Mutating an antibody Fv against Gemella ribosome-binding factor A

The target is ribosome-binding factor A from Gemella: MSELRVNRLAEQIKKEITYVLATKVKNHDLGFVTVTEVALTGDYSQAKVFYTVLGGEREKEKTKEAFKKIKGFVKSEVAKKIKIRKFPELIFQYDTTAEYALHIESLIASVSKKENNEE

The starting Fv, with heavy and light chains each numbered sequentially, is: VH: EVQLVQSGAEVKKPGESLKISCKGSGYSFTSYYIGWVRQMPGKGLEWMGDIDPSDSETYYSEKFKVQVTISADKSISTAYLQWSSLKASDTAMYYCARLASPIMPYFIYWGQGTLVTVSS VL: DIVMTQTPLSLSVTPGQPASISCRSSQSLELDPDISALHWYLQKPGQSPQLLIYEASNRYEGVPDRFSGSGSGTDFTLKISRVEAEDVGVYYCMQDLEDPLTFGQGTKVEIK

This is the structural model for those sequences.
């Protein structure tokens, strides 16, 4: 099975989800969401949609609950644009990689500043 | 070993019903689509449709959509092709074949074929 | 529907000589620069079709390396570097870019 063909489909899904979230979703609790990656499961029955959202833990929780409410709509809208026979179920997951990296950089800078001040 | 074993040859008259079968073995039956391909005498290959055996969702060529019914019984790893009223023009060899996935619907393994002859 | 056109429709080859079959599609089969939704099958006399080449250029497992596929866009070629008696049969190209899946008319290869 061709990795390139799978990766192409995942990129198309990412593009279309991003468009639908930006232009067609009116749920206030969604927040400022960025889709960072889409990964298909091995049987192509599910597409894992990784995202980040601007804000703290309260915003993250609101976004998570918003996705539960809108995932059917998002799937339906994206499926209209992508030519495959059976569109996968969408599984939205918070992407901790990018936010974690930025948080660690912030902590390192903060610790470095404190250590310099104590010396 | 992956195998698709089809039911035997059929001789029918116009207007009769028919259901032919394709039994899959040597793999997880519900993990792969089963397609049906027609080959009229002395002619090439025509895709008729396919089915996802896990939930029985079917996909038809518009040419065949109202002429045949594709179904599956996953409890016995078997797919079916069915006519409610055969015509002489339905005389052909019919193959089942296993597809790779919903996104790569090319045929990997083929059944041995079922010859259907419809004559008055 | 995507129309698949094969040439020649019949080919008679001296054993050990090369053979070349062309397949043209009515529209591009490109999924991306390295992937085409074009596949080749062989149907030997009295047998079911068998997969030879998938995605234009990839030999399926167990297929001899004398078979090769090439091409992109709308023009594709199957080559047999040295035809053997067991290669006799009808060769079909097929596209899976969109429904309905469509085959070429077939190219009958014979030994003369």
């Amino acid at each position: 099975m061709s990795e390139l063909r799978v990766n192409r489909l995942a990129e198309q899904i990412k593009k279309e989800i991003t468009y639908v979230l930006a232009t067609k979703v009116k749920n206030h609790d969604l927040g400022f969401v960025t889709v960072t990656e889409v990964a298909l499961t091995g049987d192509y029955s599910q597409a894992k949609v990784f995202y980040t959202v601007l804000g703290g833990e309260r915003e993250k929780e609101k976004t998570k609950e918003a996705f539960k409410k809108i995932k059917g709509f998002v799937k339906s809208e994206v499926a209209k644009k992508i030519k495959i026979r059976k569109f996968p179920e969408l599984i939205f997951q918070y992407d901790t990689t990018a936010e974690y990296a930025l948080h660690i950089e912030s902590l390192i800078a903060s610790v470095s500043k404190k250590e310099n001040n104590e010396e | 070993e992956v195998q698709l074993v089809q039911s035997g040859a059929e001789v029918k008259k116009p207007g009769e019903s028919l259901k032919i079968s394709c039994k899959g073995s040597g793999y997880s039956f519900t993990s792969y689509y089963i397609g049906w391909v027609r080959q009229m005498p002395g002619k090439g290959l025509e895709w008729m449709g396919d089915i996802d055996p896990s939930d029985s969702e079917t996909y038809y060529s518009e040419k065949f959509k109202v002429q045949v019914t594709i179904s599956a019984d996953k409890s016995i790893s078997t797919a079916y092709l069915q006519w409610s009223s055969l015509k002489a023009s339905d005389t052909a060899m019919y193959y089942c074949a296993r597809l790779a996935s919903p996104i790569m619907p090319y045929f990997i393994y083929w059944g041995q074929g079922t010859l259907v002859t419809v004559s008055s | 529907d995507i129309v698949m056109t094969q040439t020649p429709l019949s080919l008679s080859v001296t054993p050990g000589q090369p053979a070349s079959i062309s397949c043209r599609s009515s529209q591009s089969l490109e999924l991306d620069p390295d992937i085409s939704a074009l596949h080749w099958y062989l149907q030997k006399p009295g047998q079911s079709p068998q997969l030879l080449i998938y995605e234009a250029s990839n030999r399926y497992e167990g297929v001899p390396d004398r078979f090769s596929g090439s091409g992109s866009g709308t023009d594709f070629t199957l080559k047999i570097s040295r035809v053997e008696a067991e290669d006799v049969g009808v060769y079909y190209c097929m596209q899976d870019l969109e429904d309905p899946l469509t085959f070429g008319q077939g190219t009958k290869v014979e030994i003369k």

All structures and effects on binding described here come from computed models of the complex, and none has been measured.

The first candidate, light I35V, is predicted to be a weaker binder than the starting design, which is the initial running best. The mutation trims one carbon from a CDR-L1 side chain. Neither design can be placed reliably on the target, so contacts cannot explain the loss.

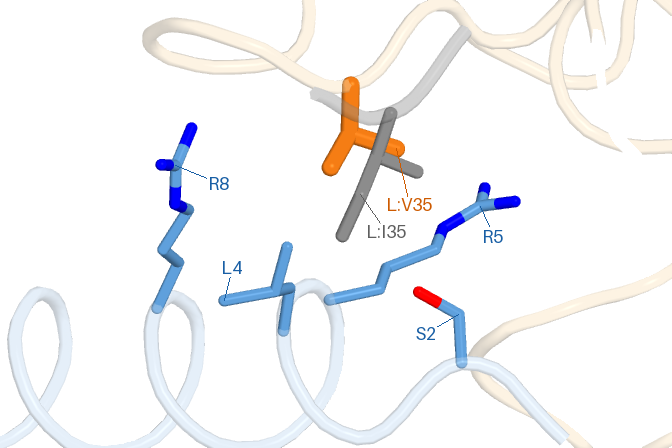
Light I35V is shown with target S2, L4, R5 and R8, with the old side chain in gray, the new one in orange and target residues in blue. Dashes in these pictures mark polar contacts in a single prediction; the description keeps to bonds found in a majority of the models.

In simulations of the complex, the candidate with light L31I, D96G and D99Y is predicted to bind less favorably than the running best. It reshapes a hydrophobic side chain in CDR-L1 and removes two negative charges from CDR-L3. Again no dependable binding mode emerges, and the cause remains open.

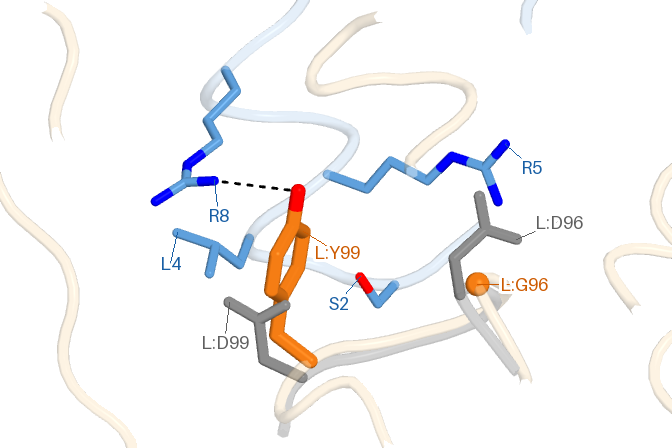
Light D99Y and D96G are shown with target S2, L4, R5 and R8, with the old binder laid onto the new pose.

In silico, heavy D55Y should lower affinity for the target. It exchanges a small CDR-H2 acid for a bulky, neutral ring. The placement is too uncertain to assign contacts to either residue, and the starting design remains the running best.

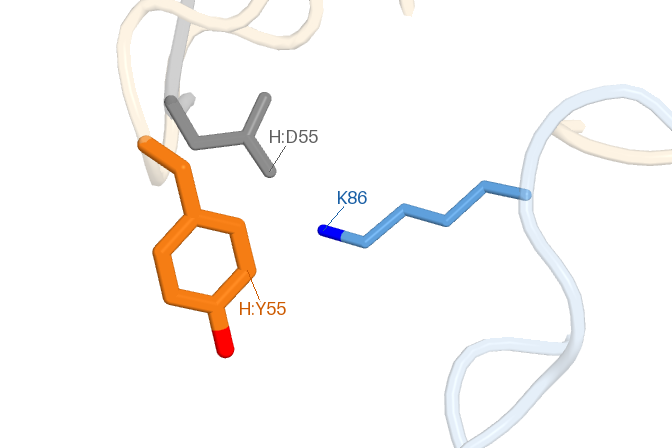
Heavy D55Y is shown with target K86.

Following heavy M104S, the target is expected to be bound better than by the running best. The Fv now settles into a credible position, with this CDR-H3 serine resting against R5 in a target helix. A small polar residue may fit beside the arginine more easily than a long, hydrophobic methionine. The mutation is carried forward.

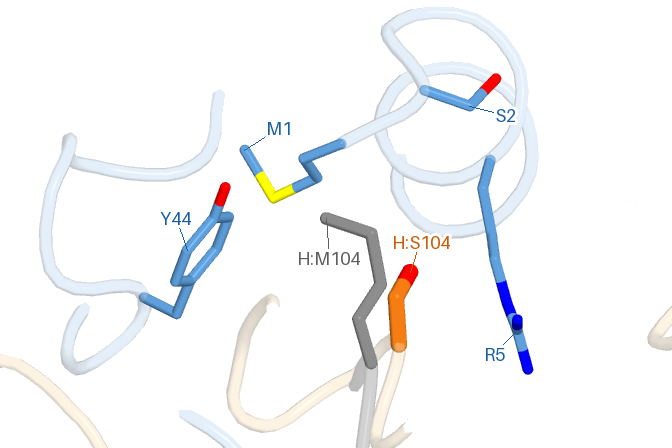
Heavy M104S is shown with target M1, S2, R5 and Y44.

Combining heavy P102R, heavy P105Q and light D96E makes predicted binding stronger. In CDR-H3, heavy P102 touches only target Y44, whereas arginine lies along target D43, Y44 and S45 and hydrogen bonds to the D43 backbone, although it approaches the like charge of target K86. Heavy Q105 rests on target R85 as the proline does. Light E96 keeps the aspartate's salt bridge to target R5 but loses its backbone hydrogen bond.

Elsewhere, heavy D50 gains packing against target R85, and heavy S104 eases away from target R5. This comparison cannot divide the credit among the three mutations, and all enter the running best.

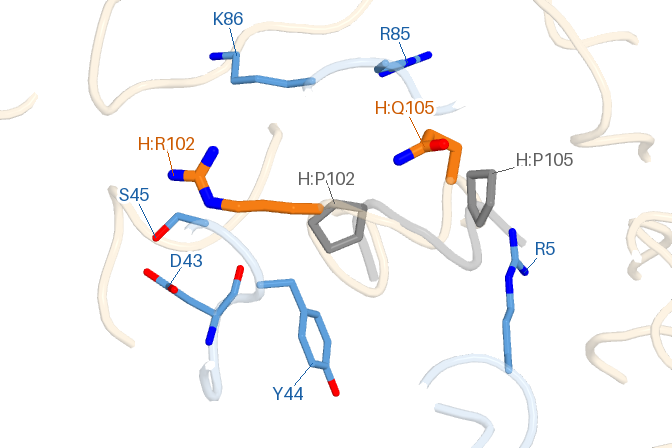
Heavy P102R and P105Q are shown with target R5, D43, Y44, S45, R85 and K86.

The heavy Q105L candidate, set against the running best, is predicted to be a roughly equivalent binder. Leucine and glutamine both lie against target R85, which suggests that this contact needs some bulk but does not depend on the amide. Glutamine stays.

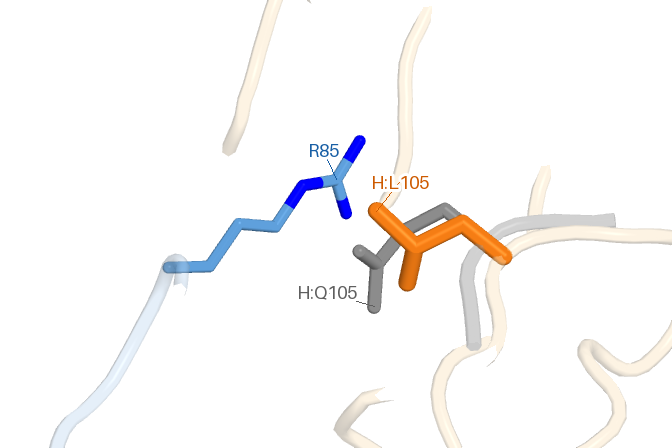
Heavy Q105L is shown with target R85.

In the modelled complex, the candidate with light I35Y, E96D and L101A is expected to bind less favorably than the running best. Light I35 contacts target L4 and R5, while tyrosine keeps R5, adds a hydrogen bond to it and gives up L4. The shortened acid at light 96 loses its salt bridge to target R5, and light 101 makes no lasting contact in either form.

Light E55 also loses its bridge to target R5, and heavy D50 its packing on target R85. Poorer charge pairing around R5 is a plausible cause. Yet light D96 reaches that arginine in an earlier design, so its length alone is not a sufficient explanation. None of the mutations is kept.

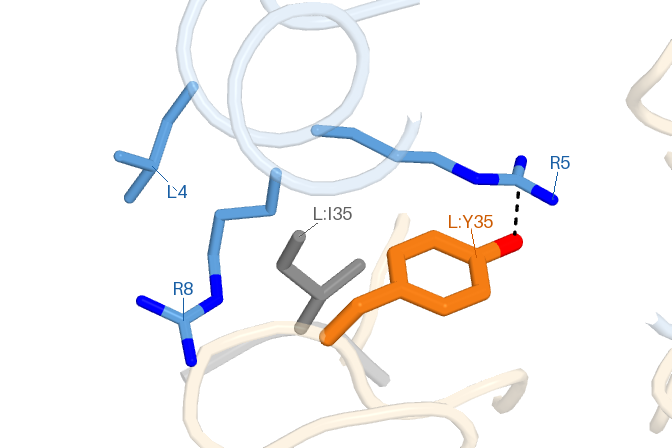
Light I35Y is shown with target L4, R5 and R8.

By computation, heavy D50F should lower affinity. The CDR-H2 aspartate both packs against target R85 and forms a salt bridge with it, while phenylalanine preserves only the packing. A new hydrogen bond from heavy Q105 to the same arginine apparently cannot replace the charge pair, so aspartate is retained.

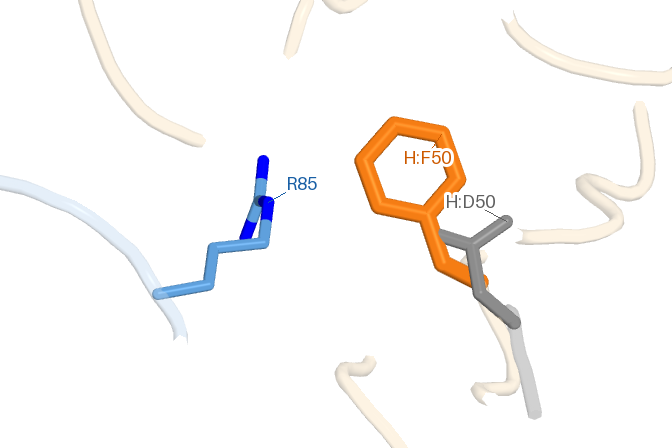
Heavy D50F is shown with target R85.

Following heavy S31E, heavy S104Y and light Y54E, the target is predicted to be bound less well than by the running best. In CDR-H1, heavy E31 rests on target D43, which serine only grazes. Heavy Y104 turns glancing contact with target M1 and R5 into packing on M1, R5 and V6, with a hydrogen bond to the V6 backbone. In the framework, light E54 trades the tyrosine's contact with target S2 for a hydrogen bond to the target M1 backbone, and heavy Q105 gains one to target R85.

These added contacts do not explain the loss. Burying new charges or accommodating a large ring may carry a cost, but the effects cannot be separated. The running best is unchanged.

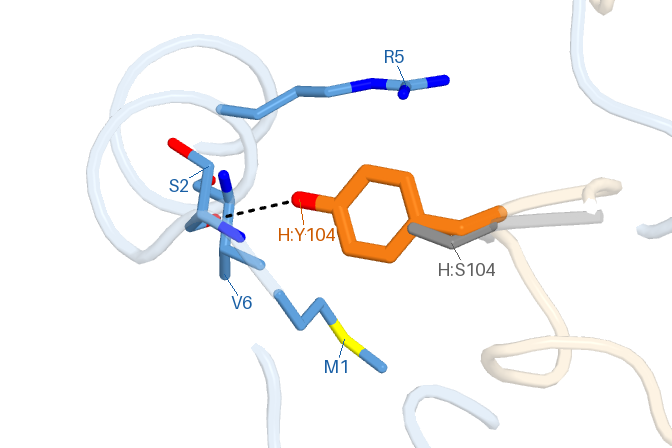
Heavy S104Y is shown with target M1, S2, R5 and V6.

Together, heavy E57R, heavy Q105Y and light I35V make predicted binding far weaker. In the running best, heavy E57 forms a salt bridge with target K86, heavy Q105 touches target R85, and light I35 lies against target L4 and R5. The candidate has no reliable placement and is dropped. Reversing a charge opposite a lysine is a likely contributor, though either accompanying mutation may also matter.

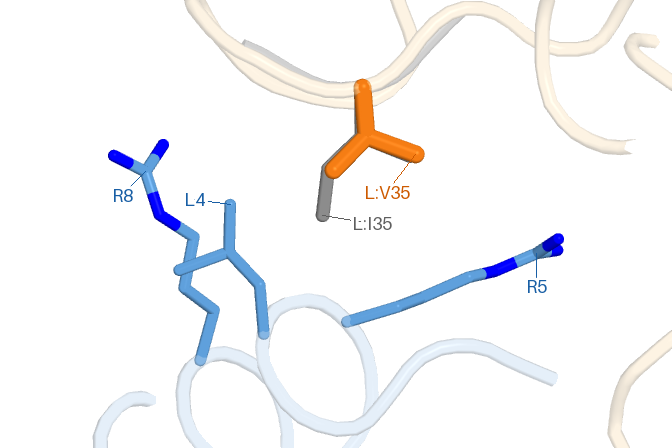
Light I35V is shown with target L4, R5 and R8.

The heavy S104P candidate, set against the running best, is predicted to be a far weaker binder. Serine only brushes target M1 and R5, yet with proline the model no longer finds a convincing complex. Proline restricts the backbone and removes its amide hydrogen, so the damage probably comes through the shape of CDR-H3. Serine stays.

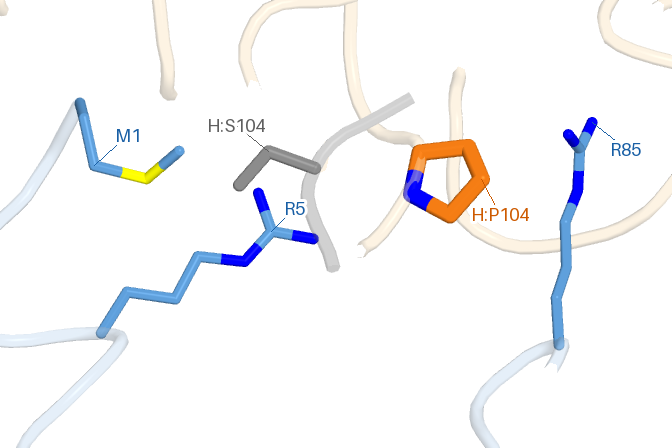
Heavy S104P is shown with target M1, R5 and R85, with the variant laid onto the earlier design's pose.

In simulations, the heavy R102P candidate is predicted to bind less favorably than the running best. Restoring proline keeps the contact with target Y44 but removes those with D43 and S45, including the backbone hydrogen bond. Heavy D50 and S101 also lose packing on target R85 and Y44, respectively, although heavy S104 gains a hydrogen bond to target R5. This single reversion indicates that the arginine helps in its own right, probably through its reach along the target loop, and it is retained.

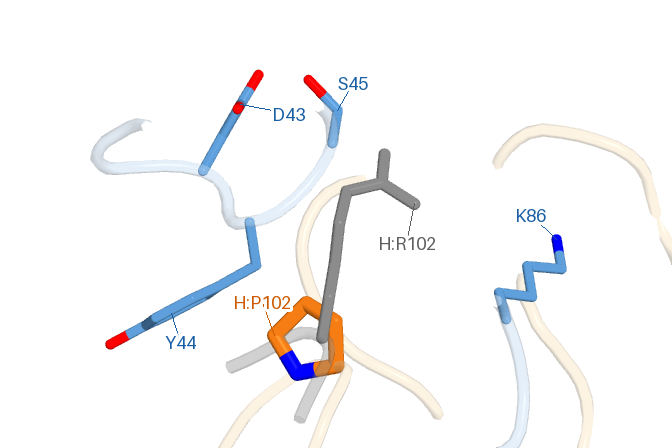
Heavy R102P is shown with target D43, Y44, S45 and K86.

In silico, heavy S101D should raise affinity greatly. The CDR-H3 serine lies against target M1 and Y44. Aspartate keeps the Y44 contact and hydrogen bonds to the M1 backbone, while light E55 gains packing on target S2. A carboxylate is a strong hydrogen bond acceptor and may help anchor the target's amino terminus. This candidate becomes the running best.

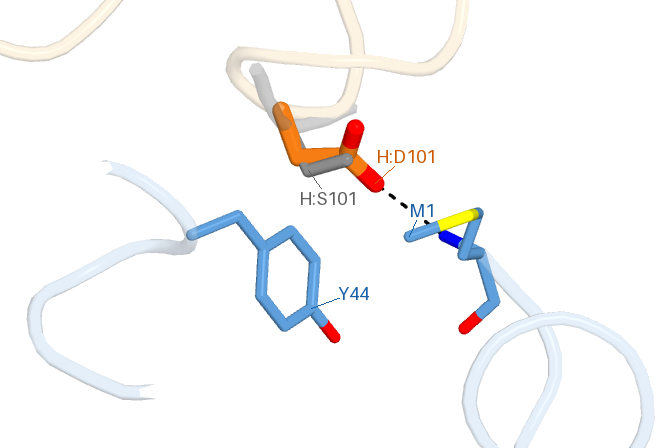
Heavy S101D is shown with target M1 and Y44.

Following heavy D52Q, heavy D101I and light Y54Q, the target is expected to be bound far worse than by the running best. The mutations remove, respectively, the acid paired with target K86, the acceptor for the target M1 backbone, and the ring against target S2. No trustworthy binding mode remains. Losing several anchors at once probably accounts for this, though none can be singled out, and the candidate is discarded.

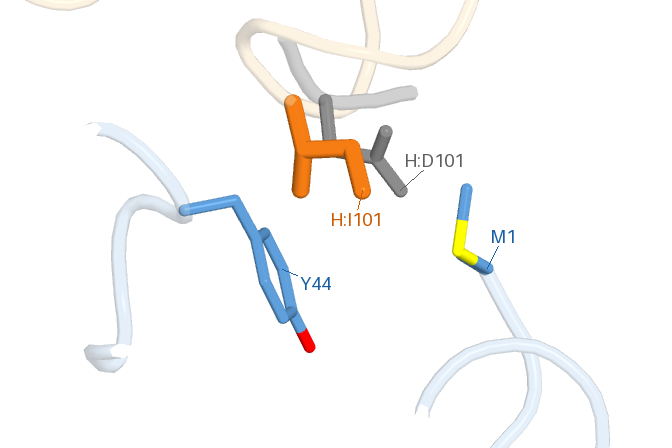
Heavy D101I is shown with target M1 and Y44.

The best design overall carries heavy S101D, P102R, M104S and P105Q with light D96E. It is predicted to bind far better than the start, with moderate confidence in the modelled interface.

Its sequence is: VH: EVQLVQSGAEVKKPGESLKISCKGSGYSFTSYYIGWVRQMPGKGLEWMGDIDPSDSETYYSEKFKVQVTISADKSISTAYLQWSSLKASDTAMYYCARLADRISQYFIYWGQGTLVTVSS VL: DIVMTQTPLSLSVTPGQPASISCRSSQSLELDPDISALHWYLQKPGQSPQLLIYEASNRYEGVPDRFSGSGSGTDFTLKISRVEAEDVGVYYCMQELEDPLTFGQGTKVEIK

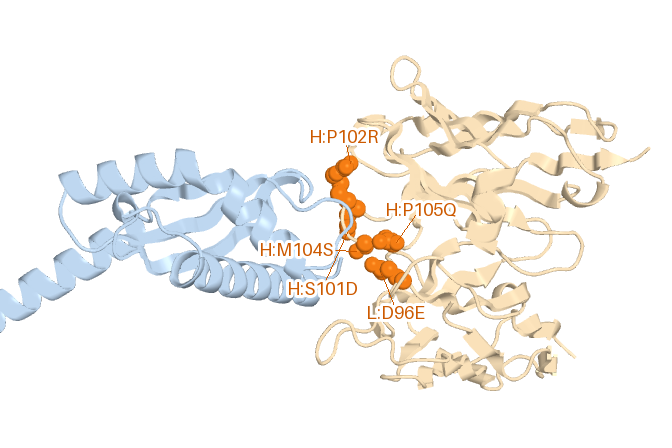
The whole final complex is shown with the target in pale blue, the binder in pale orange and the side chains that differ from the start as orange spheres.

The predictions favor a binder that meets this target's basic residues with acids. Light E55 and E96 pair with target R5, light D32 with target R8, heavy D50 and light D99 with target R85, and heavy D52, D55 and E57 with target K86. Packing surrounds these pairs, with light I35 against target L4, R5 and R8, heavy Y33 and Y59 against target R85, and heavy I103 among target M1, L9, Y44 and I84. Many of these roles rest on the modelled contacts alone.

In heavy CDR-H3, the predictions favor aspartate at 101 for the target's amino terminus, arginine at 102 for the loop around target D43, and a small serine at 104, while either glutamine or leucine serves at 105. They argue against proline at heavy 102 or 104, methionine at heavy 104, and removing or reversing the negative charges that face target R85 and K86.